# Substitutions in a minibinder against a Bacillales metallophosphoesterase

The starting design was a 77-residue minibinder set against a metallophosphoesterase from Bacillales, possibly a single domain of it. Nothing was measured: all structures and effects on binding were computed.

Target sequence: MITNQKISLSNIVSQGEGIIVSDMGGEKVMLSITKGKYFNLGEMGGEIWDLMKGTIEVKQIISVLESIYQVDQEECEEQVLTFLSQLYDHELIKINY

Starting binder: RLRLELDEYDADPIVVEYDPEDGAEPDEVEVNVSELKPQEDGQTVEKDGKRYRLEIEPAETRKGRPFRLALRLTELQ

The two are predicted to dock like this:
Amino acid sequence: MITNQKISLSNIVSQGEGIIVSDMGGEKVMLSITKGKYFNLGEMGGEIWDLMKGTIEVKQIISVLESIYQVDQEECEEQVLTFLSQLYDHELIKINY
Amino acid sequence: RLRLELDEYDADPIVVEYDPEDGAEPDEVEVNVSELKPQEDGQTVEKDGKRYRLEIEPAETRKGRPFRLALRLTELQ
Repeated sequence: MITNQKISLSNIVSQGEGIIVSDMGGEKVMLSITKGKYFNLGEMGGEIWDLMKGTIEVKQIISVLESIYQVDQEECEEQVLTFLSQLYDHELIKINY
Repeated sequence: RLRLELDEYDADPIVVEYDPEDGAEPDEVEVNVSELKPQEDGQTVEKDGKRYRLEIEPAETRKGRPFRLALRLTELQ
């Protein structure tokens, strides 16, 4: 079990509700009024965020990134799982599975 | 290169720009996030019984990324 990960490849995820979002120069920035925090997802994180406008499997997110970027598969999986777990911990995304 | 980073910042206090009606330059006012009541549309907040469209702009940048945000409130009436 990977420490600090709460999301697995088989999970289905989607965007959370009530989050104010802005695209700033290609980077996605979000304000959670209930949490009292801003979040900058960056450019690539913003692309992942947009994939979650509907429900999507985590493994599909990884597949999309691998089709766009030349990345090591294990590194991509590790980074995506960590990133999504961070979003989940801040209640920015939901797990539908 | 894969750059998956989530940068997190405290939102309190936040800087809000109001456009004065008299044509003066916009003022920046510190507002606590607790003064805003978010609406489900993700673009609107309520403050003091009035509804506003909220726009987010970078106010400061650190390492090429937004670090502090400015908010602009436009009354919806």

Binder residues D7, Y9 and A11 formed backbone hydrogen bonds along a target strand, with N40, Y38 and G36 respectively, while binder E8 and D10 made salt bridges to target K37. Just upstream, binder L2, L4 and L6 lay on a largely hydrophobic surface around target L41, M44 and F83. Other binder loops and strands covered target I20, M24, L31 and I33.

Every substitution below was in the binder. Each mutant was built on and compared with the baseline, the best design at that point, and only improvements were carried forward.

## 1. E5M, D7G and L36I

Predicted affinity following E5M, D7G and L36I was maintained. Position 5 stayed peripheral, and isoleucine took over the contact with target I33. Glycine kept the bond to target N40, which needed only backbone atoms.

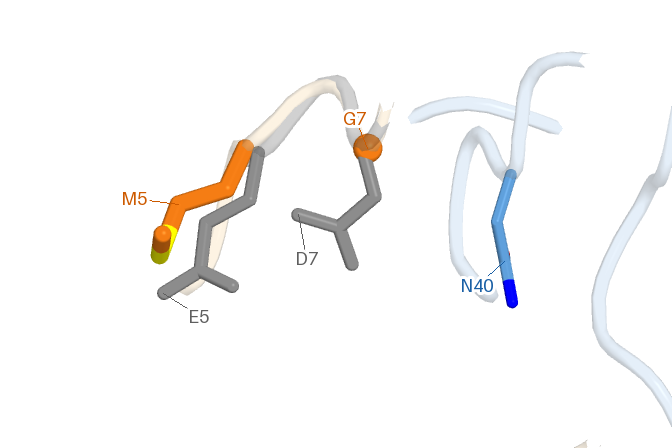
D7G and E5M near target N40, with old side chains gray, new ones orange and target residues blue. Each close-up shows one of several predicted models, with close polar atoms joined by dashes; the discussion ignores those that don't recur across predictions.

## 2. E40A

The E40A mutant was predicted to bind about as strongly as the baseline. The loop glutamate had no steady partner, and alanine only grazed target G18.

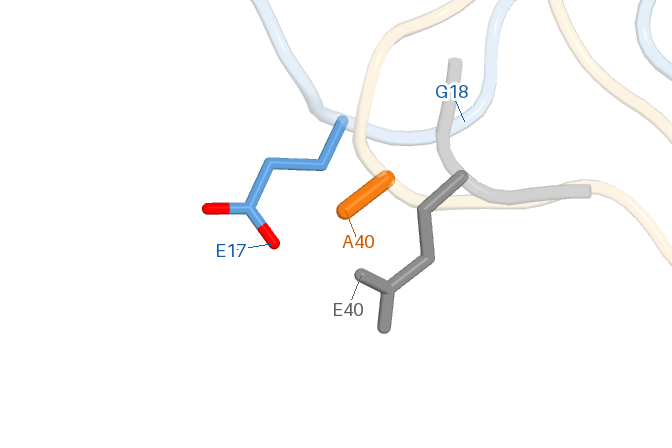
E40A beside target E17 and G18.

## 3. R1Q

When the binder carried R1Q, its computed affinity rose, and this became the baseline. Both terminal residues merely brushed target M44, so the contacts did not explain the gain.

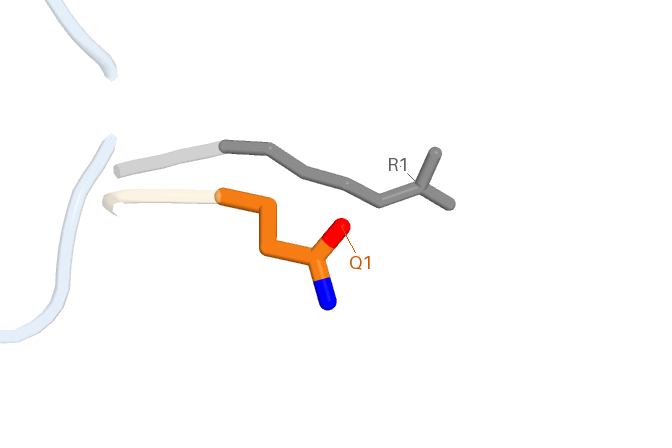
R1Q, with no target residue close enough to draw.

## 4. L6S and Y9V

In modelled binding, the L6S/Y9V mutant was severely impaired, and it could not be placed reliably on the target. L6 had nestled among target F39, L41, Q86 and L87, and Y9 had lain against target Y38. Losing so much nonpolar surface was the likely cause, though neither substitution was isolated.

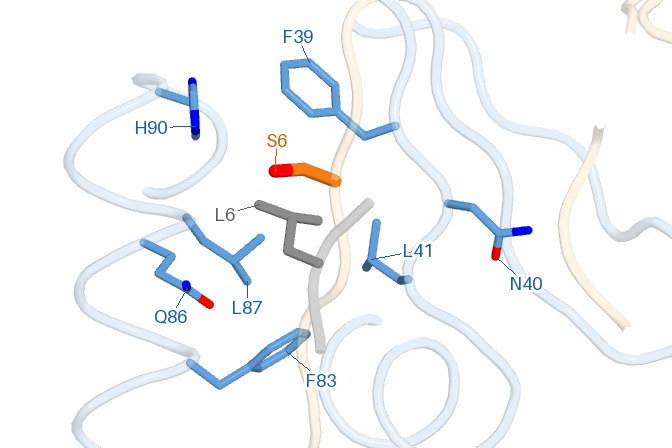
L6S laid onto the earlier pose, among target F39, L41, F83, Q86 and L87.

## 5. A11V and G42T

With A11V and G42T applied, predicted binding was reduced. Valine kept the backbone bond to target G36 but lost alanine's contact with target Y38, perhaps because a branched side chain fitted poorly. Loop position 42 stayed at the fringe of target I19 and I20, but could also have contributed.

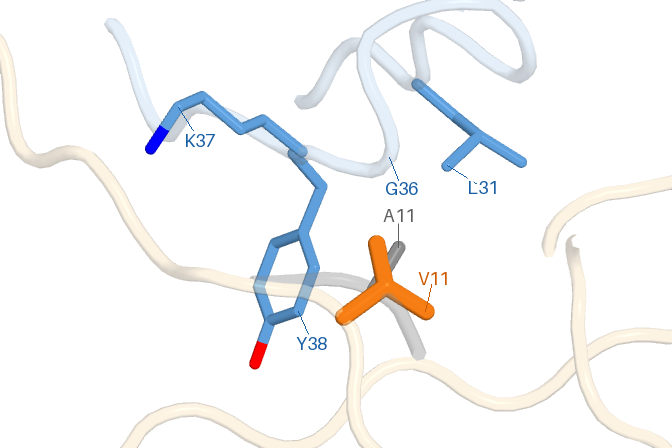
A11V with target L31, G36, K37 and Y38.

## 6. L54V

Following L54V, the binder was predicted to bind more strongly, and the substitution was kept. The strand residue still met target I20. Elsewhere, binder I14 reached target L31, and binder E40 gained a backbone bond to target G18, albeit near the like charge of target E17. The shorter, strand-favoring valine may have let the sheet settle differently.

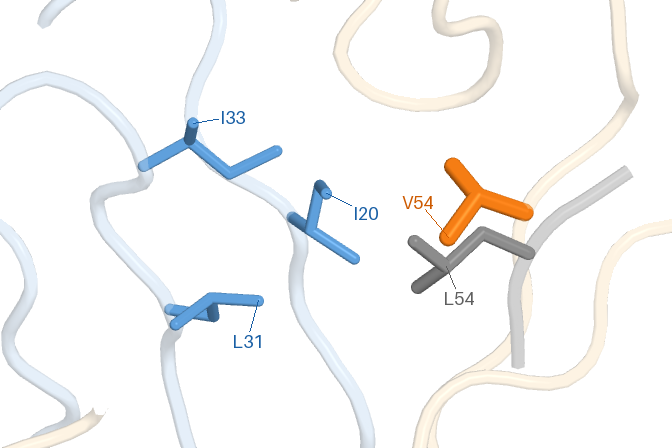
L54V with target I20, L31 and I33.

## 7. P38R

Computed affinity decreased with P38R. Proline had rested on target I33, whereas arginine lay against target G18, and binder L36 lost its hold on target I33 too. The rigid ring may have helped shape this loop.

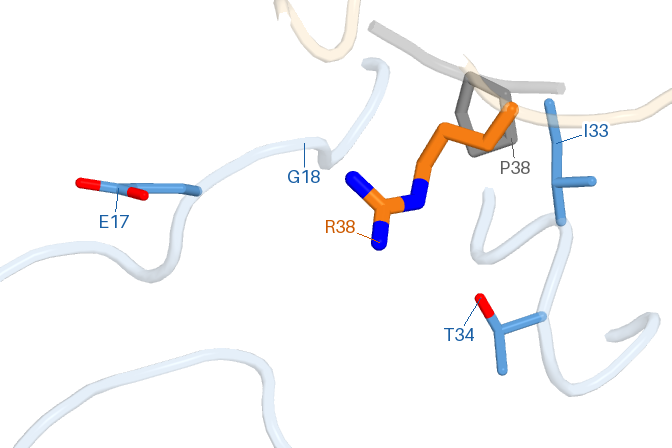
P38R with target E17, G18, I33 and T34.

## 8. A11E

The A11E mutant was predicted to bind far less strongly. Alanine had bonded to the backbone of target G36 and tucked against target K37 and Y38. Glutamate made no lasting contact, and binder E8 lost its hydrogen bond to target H90. The site apparently could not accommodate a long, charged side chain.

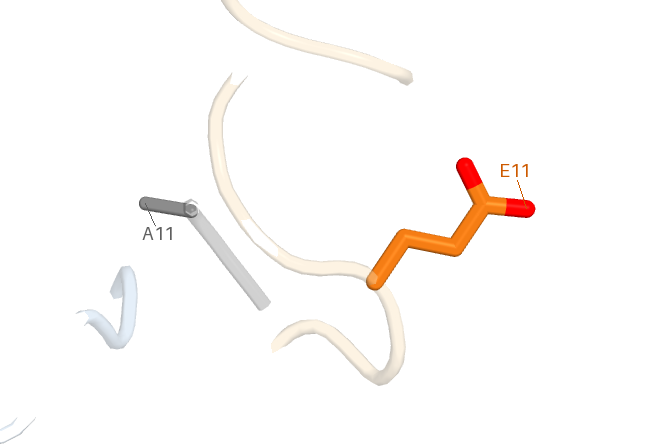
A11E, with the old binder laid onto the new pose and no target residue near enough to draw.

## 9. E57V

When the binder carried E57V, its expected affinity held steady. Either side chain only skimmed target M24, suggesting that this strand position contributed little directly.

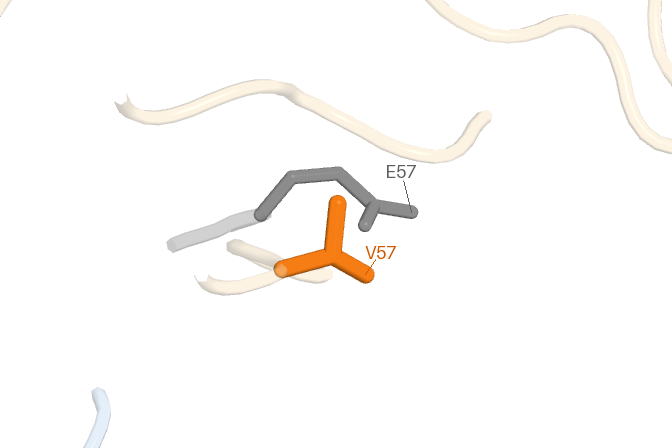
E57V, with no target residue within drawing distance.

## 10. D7L and L36A

In predicted binding, the D7L/L36A mutant was greatly impaired. The backbone bond to target N40 survived, but alanine scarcely reached target I33, and binder E40 lost its bond to target G18. Lost hydrophobic cover at position 36 was a plausible cause, although leucine at position 7 could not be excluded.

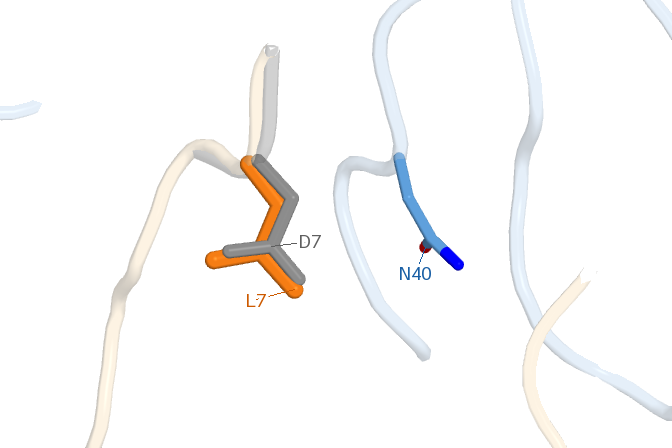
D7L beside target N40.

## 11. L36M

With L36M applied, modelled binding was maintained. Methionine, flexible and similar in size to leucine, preserved the nonpolar contact with target I33, as isoleucine had.

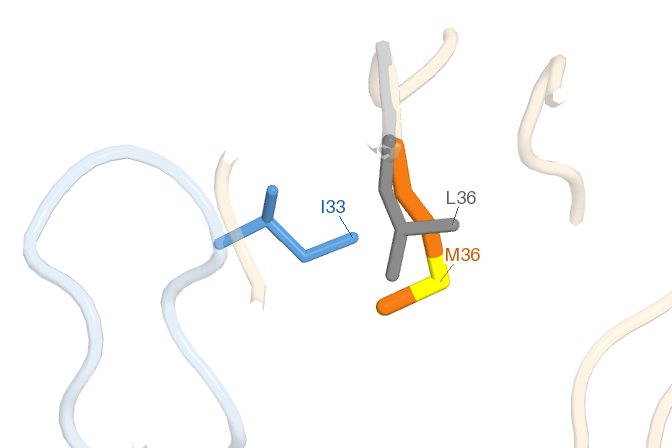
L36M beside target I33.

## 12. D10V and Q39T

Following D10V and Q39T, the binder was expected to bind more weakly. Valine could not replace the salt bridge to target K37, while position 39 remained marginal beside target G18. The lost charge pair seemed the likelier cause, though it was not tested alone.

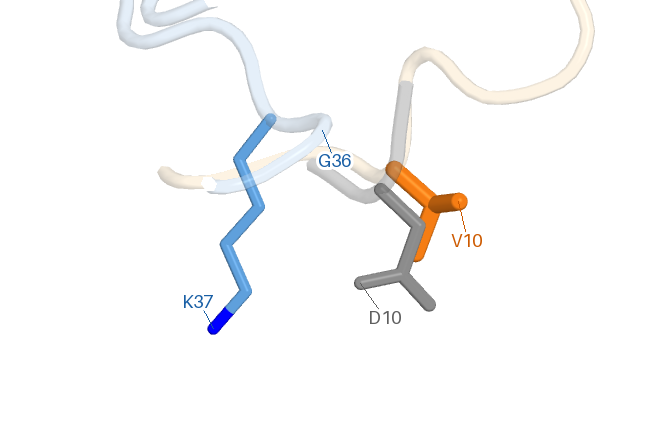
D10V with target G36 and K37.

## 13. V33P, E40A and E57V

Predicted affinity increased with V33P, E40A and E57V, and all three entered the baseline. Alanine removed the like charge near target E17 but gave up the bond to target G18. Positions 33 and 57 made little or no contact, while binder G42 gained a backbone bond to target V21 and binder V45 met target I20. E40A and E57V had each been neutral alone, E40A on an earlier baseline, so either the proline or the combination may have mattered.

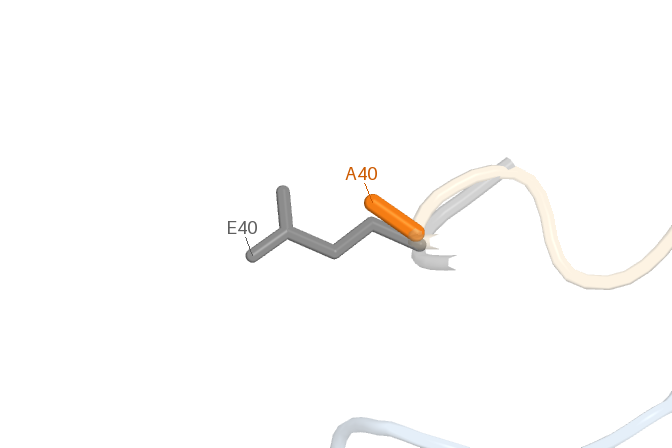
E40A, with the old binder superposed on the new pose and no target residue close enough to show.

## 14. P58F and L69A

The P58F/L69A mutant was computed to bind more strongly and became the baseline. Both strand positions loosened or lost their contact with target M24, while alanine kept the one with target Y38. Binder A40 regained the backbone bond to target G18, and binder P33 met target G36. The benefit may have come from reseating the binder, since the local contacts did not account for it.

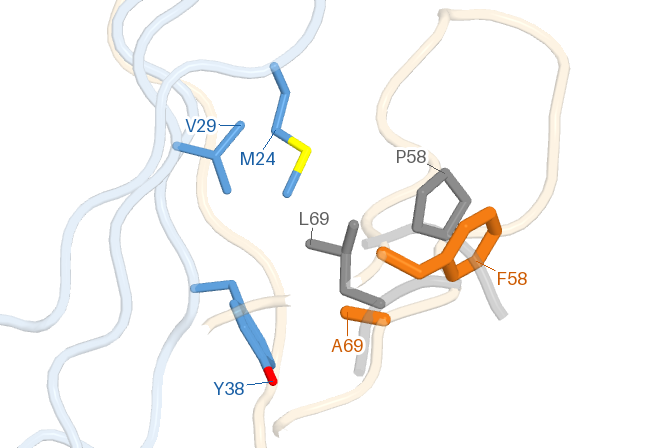
L69A and P58F with target M24, V29 and Y38.

## 15. Q39H and F67V

When the binder carried Q39H and F67V, its predicted affinity fell sharply. F67 had leaned on target Y38 and Q39 had grazed target G18, but neither replacement held a contact. Losing the aromatic pairing was the more obvious suspect, although the two effects were not separated.

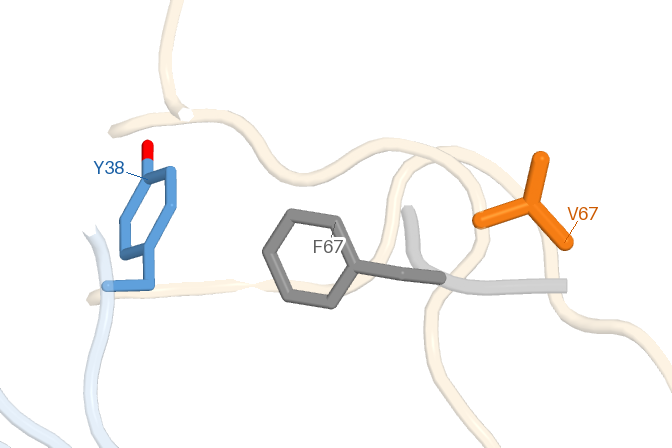
F67V beside target Y38.

## 16. Y9F, I14L and L36F

In computed binding, the Y9F/I14L/L36F mutant was impaired. F9 kept both backbone and side-chain contact with target Y38, L14 engaged target L31 and Y38 more closely, and F36 stayed on target I33. Binder L71 lost target I20, but the contacts gave no clear explanation.

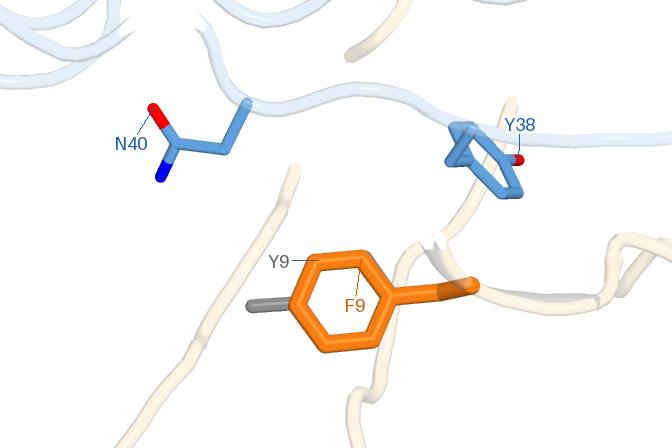
Y9F with target Y38 and N40.

## 17. A11P

With A11P applied, predicted binding was greatly reduced. Proline still touched target Y38 but lost target K37 and the backbone bond to target G36. It has no amide hydrogen to donate, and together with the valine and glutamate results, this suggested a need for a small residue with a free backbone NH.

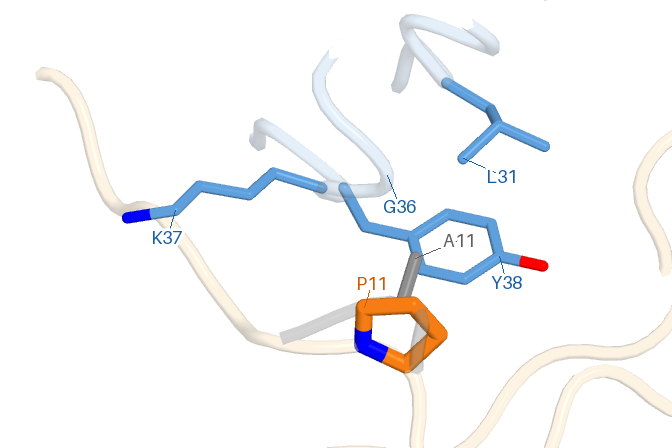
A11P with target L31, G36, K37 and Y38.

## 18. E8S

Following E8S, the binder was predicted to bind about as strongly as before. Serine stayed against target F39 but gave up the salt bridge to target K37 and the hydrogen bond to target H90. Those links appeared dispensable, perhaps because binder D10 was still available to pair with the lysine.

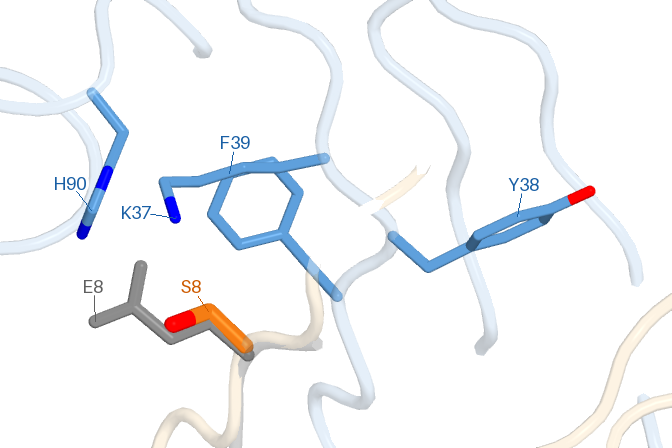
E8S with target K37, Y38, F39 and H90.

## The final design

The best design was mutant 14, carrying R1Q, V33P, E40A, L54V, E57V, P58F and L69A. Its predicted binding was far better than that of the start, and its interface was modelled with confidence.

Final binder: QLRLELDEYDADPIVVEYDPEDGAEPDEVEVNPSELKPQADGQTVEKDGKRYRVEIVFAETRKGRPFRAALRLTELQ

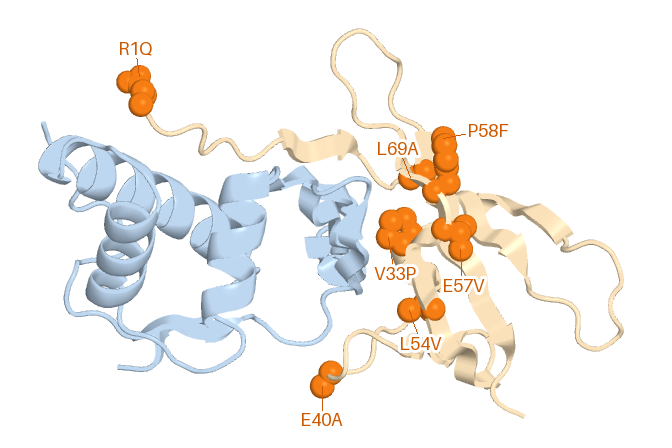
The final complex, with the target pale blue, the binder pale orange and side chains that differ from the start as orange spheres.

## What this target wants

The predictions favored a binder strand paired with target G36, Y38 and N40, preceded by leucines at binder positions 2, 4 and 6, although 2 and 4 were never varied. Single substitutions supported alanine at 11, proline at 38 and valine at 54, along with an unexplained preference for glutamine at 1. Combined substitutions pointed less firmly to an acid at 10 for target K37, aromatic rings at 9 and 67 for target Y38, and a medium-sized hydrophobic residue at 36 for target I33.

The predictions argued against bulk, charge or proline at binder position 11, and probably against shrinking the nonpolar side chains at 6, 36 and 67. The glutamates at 8, 40 and 57 could each be replaced at no evident cost.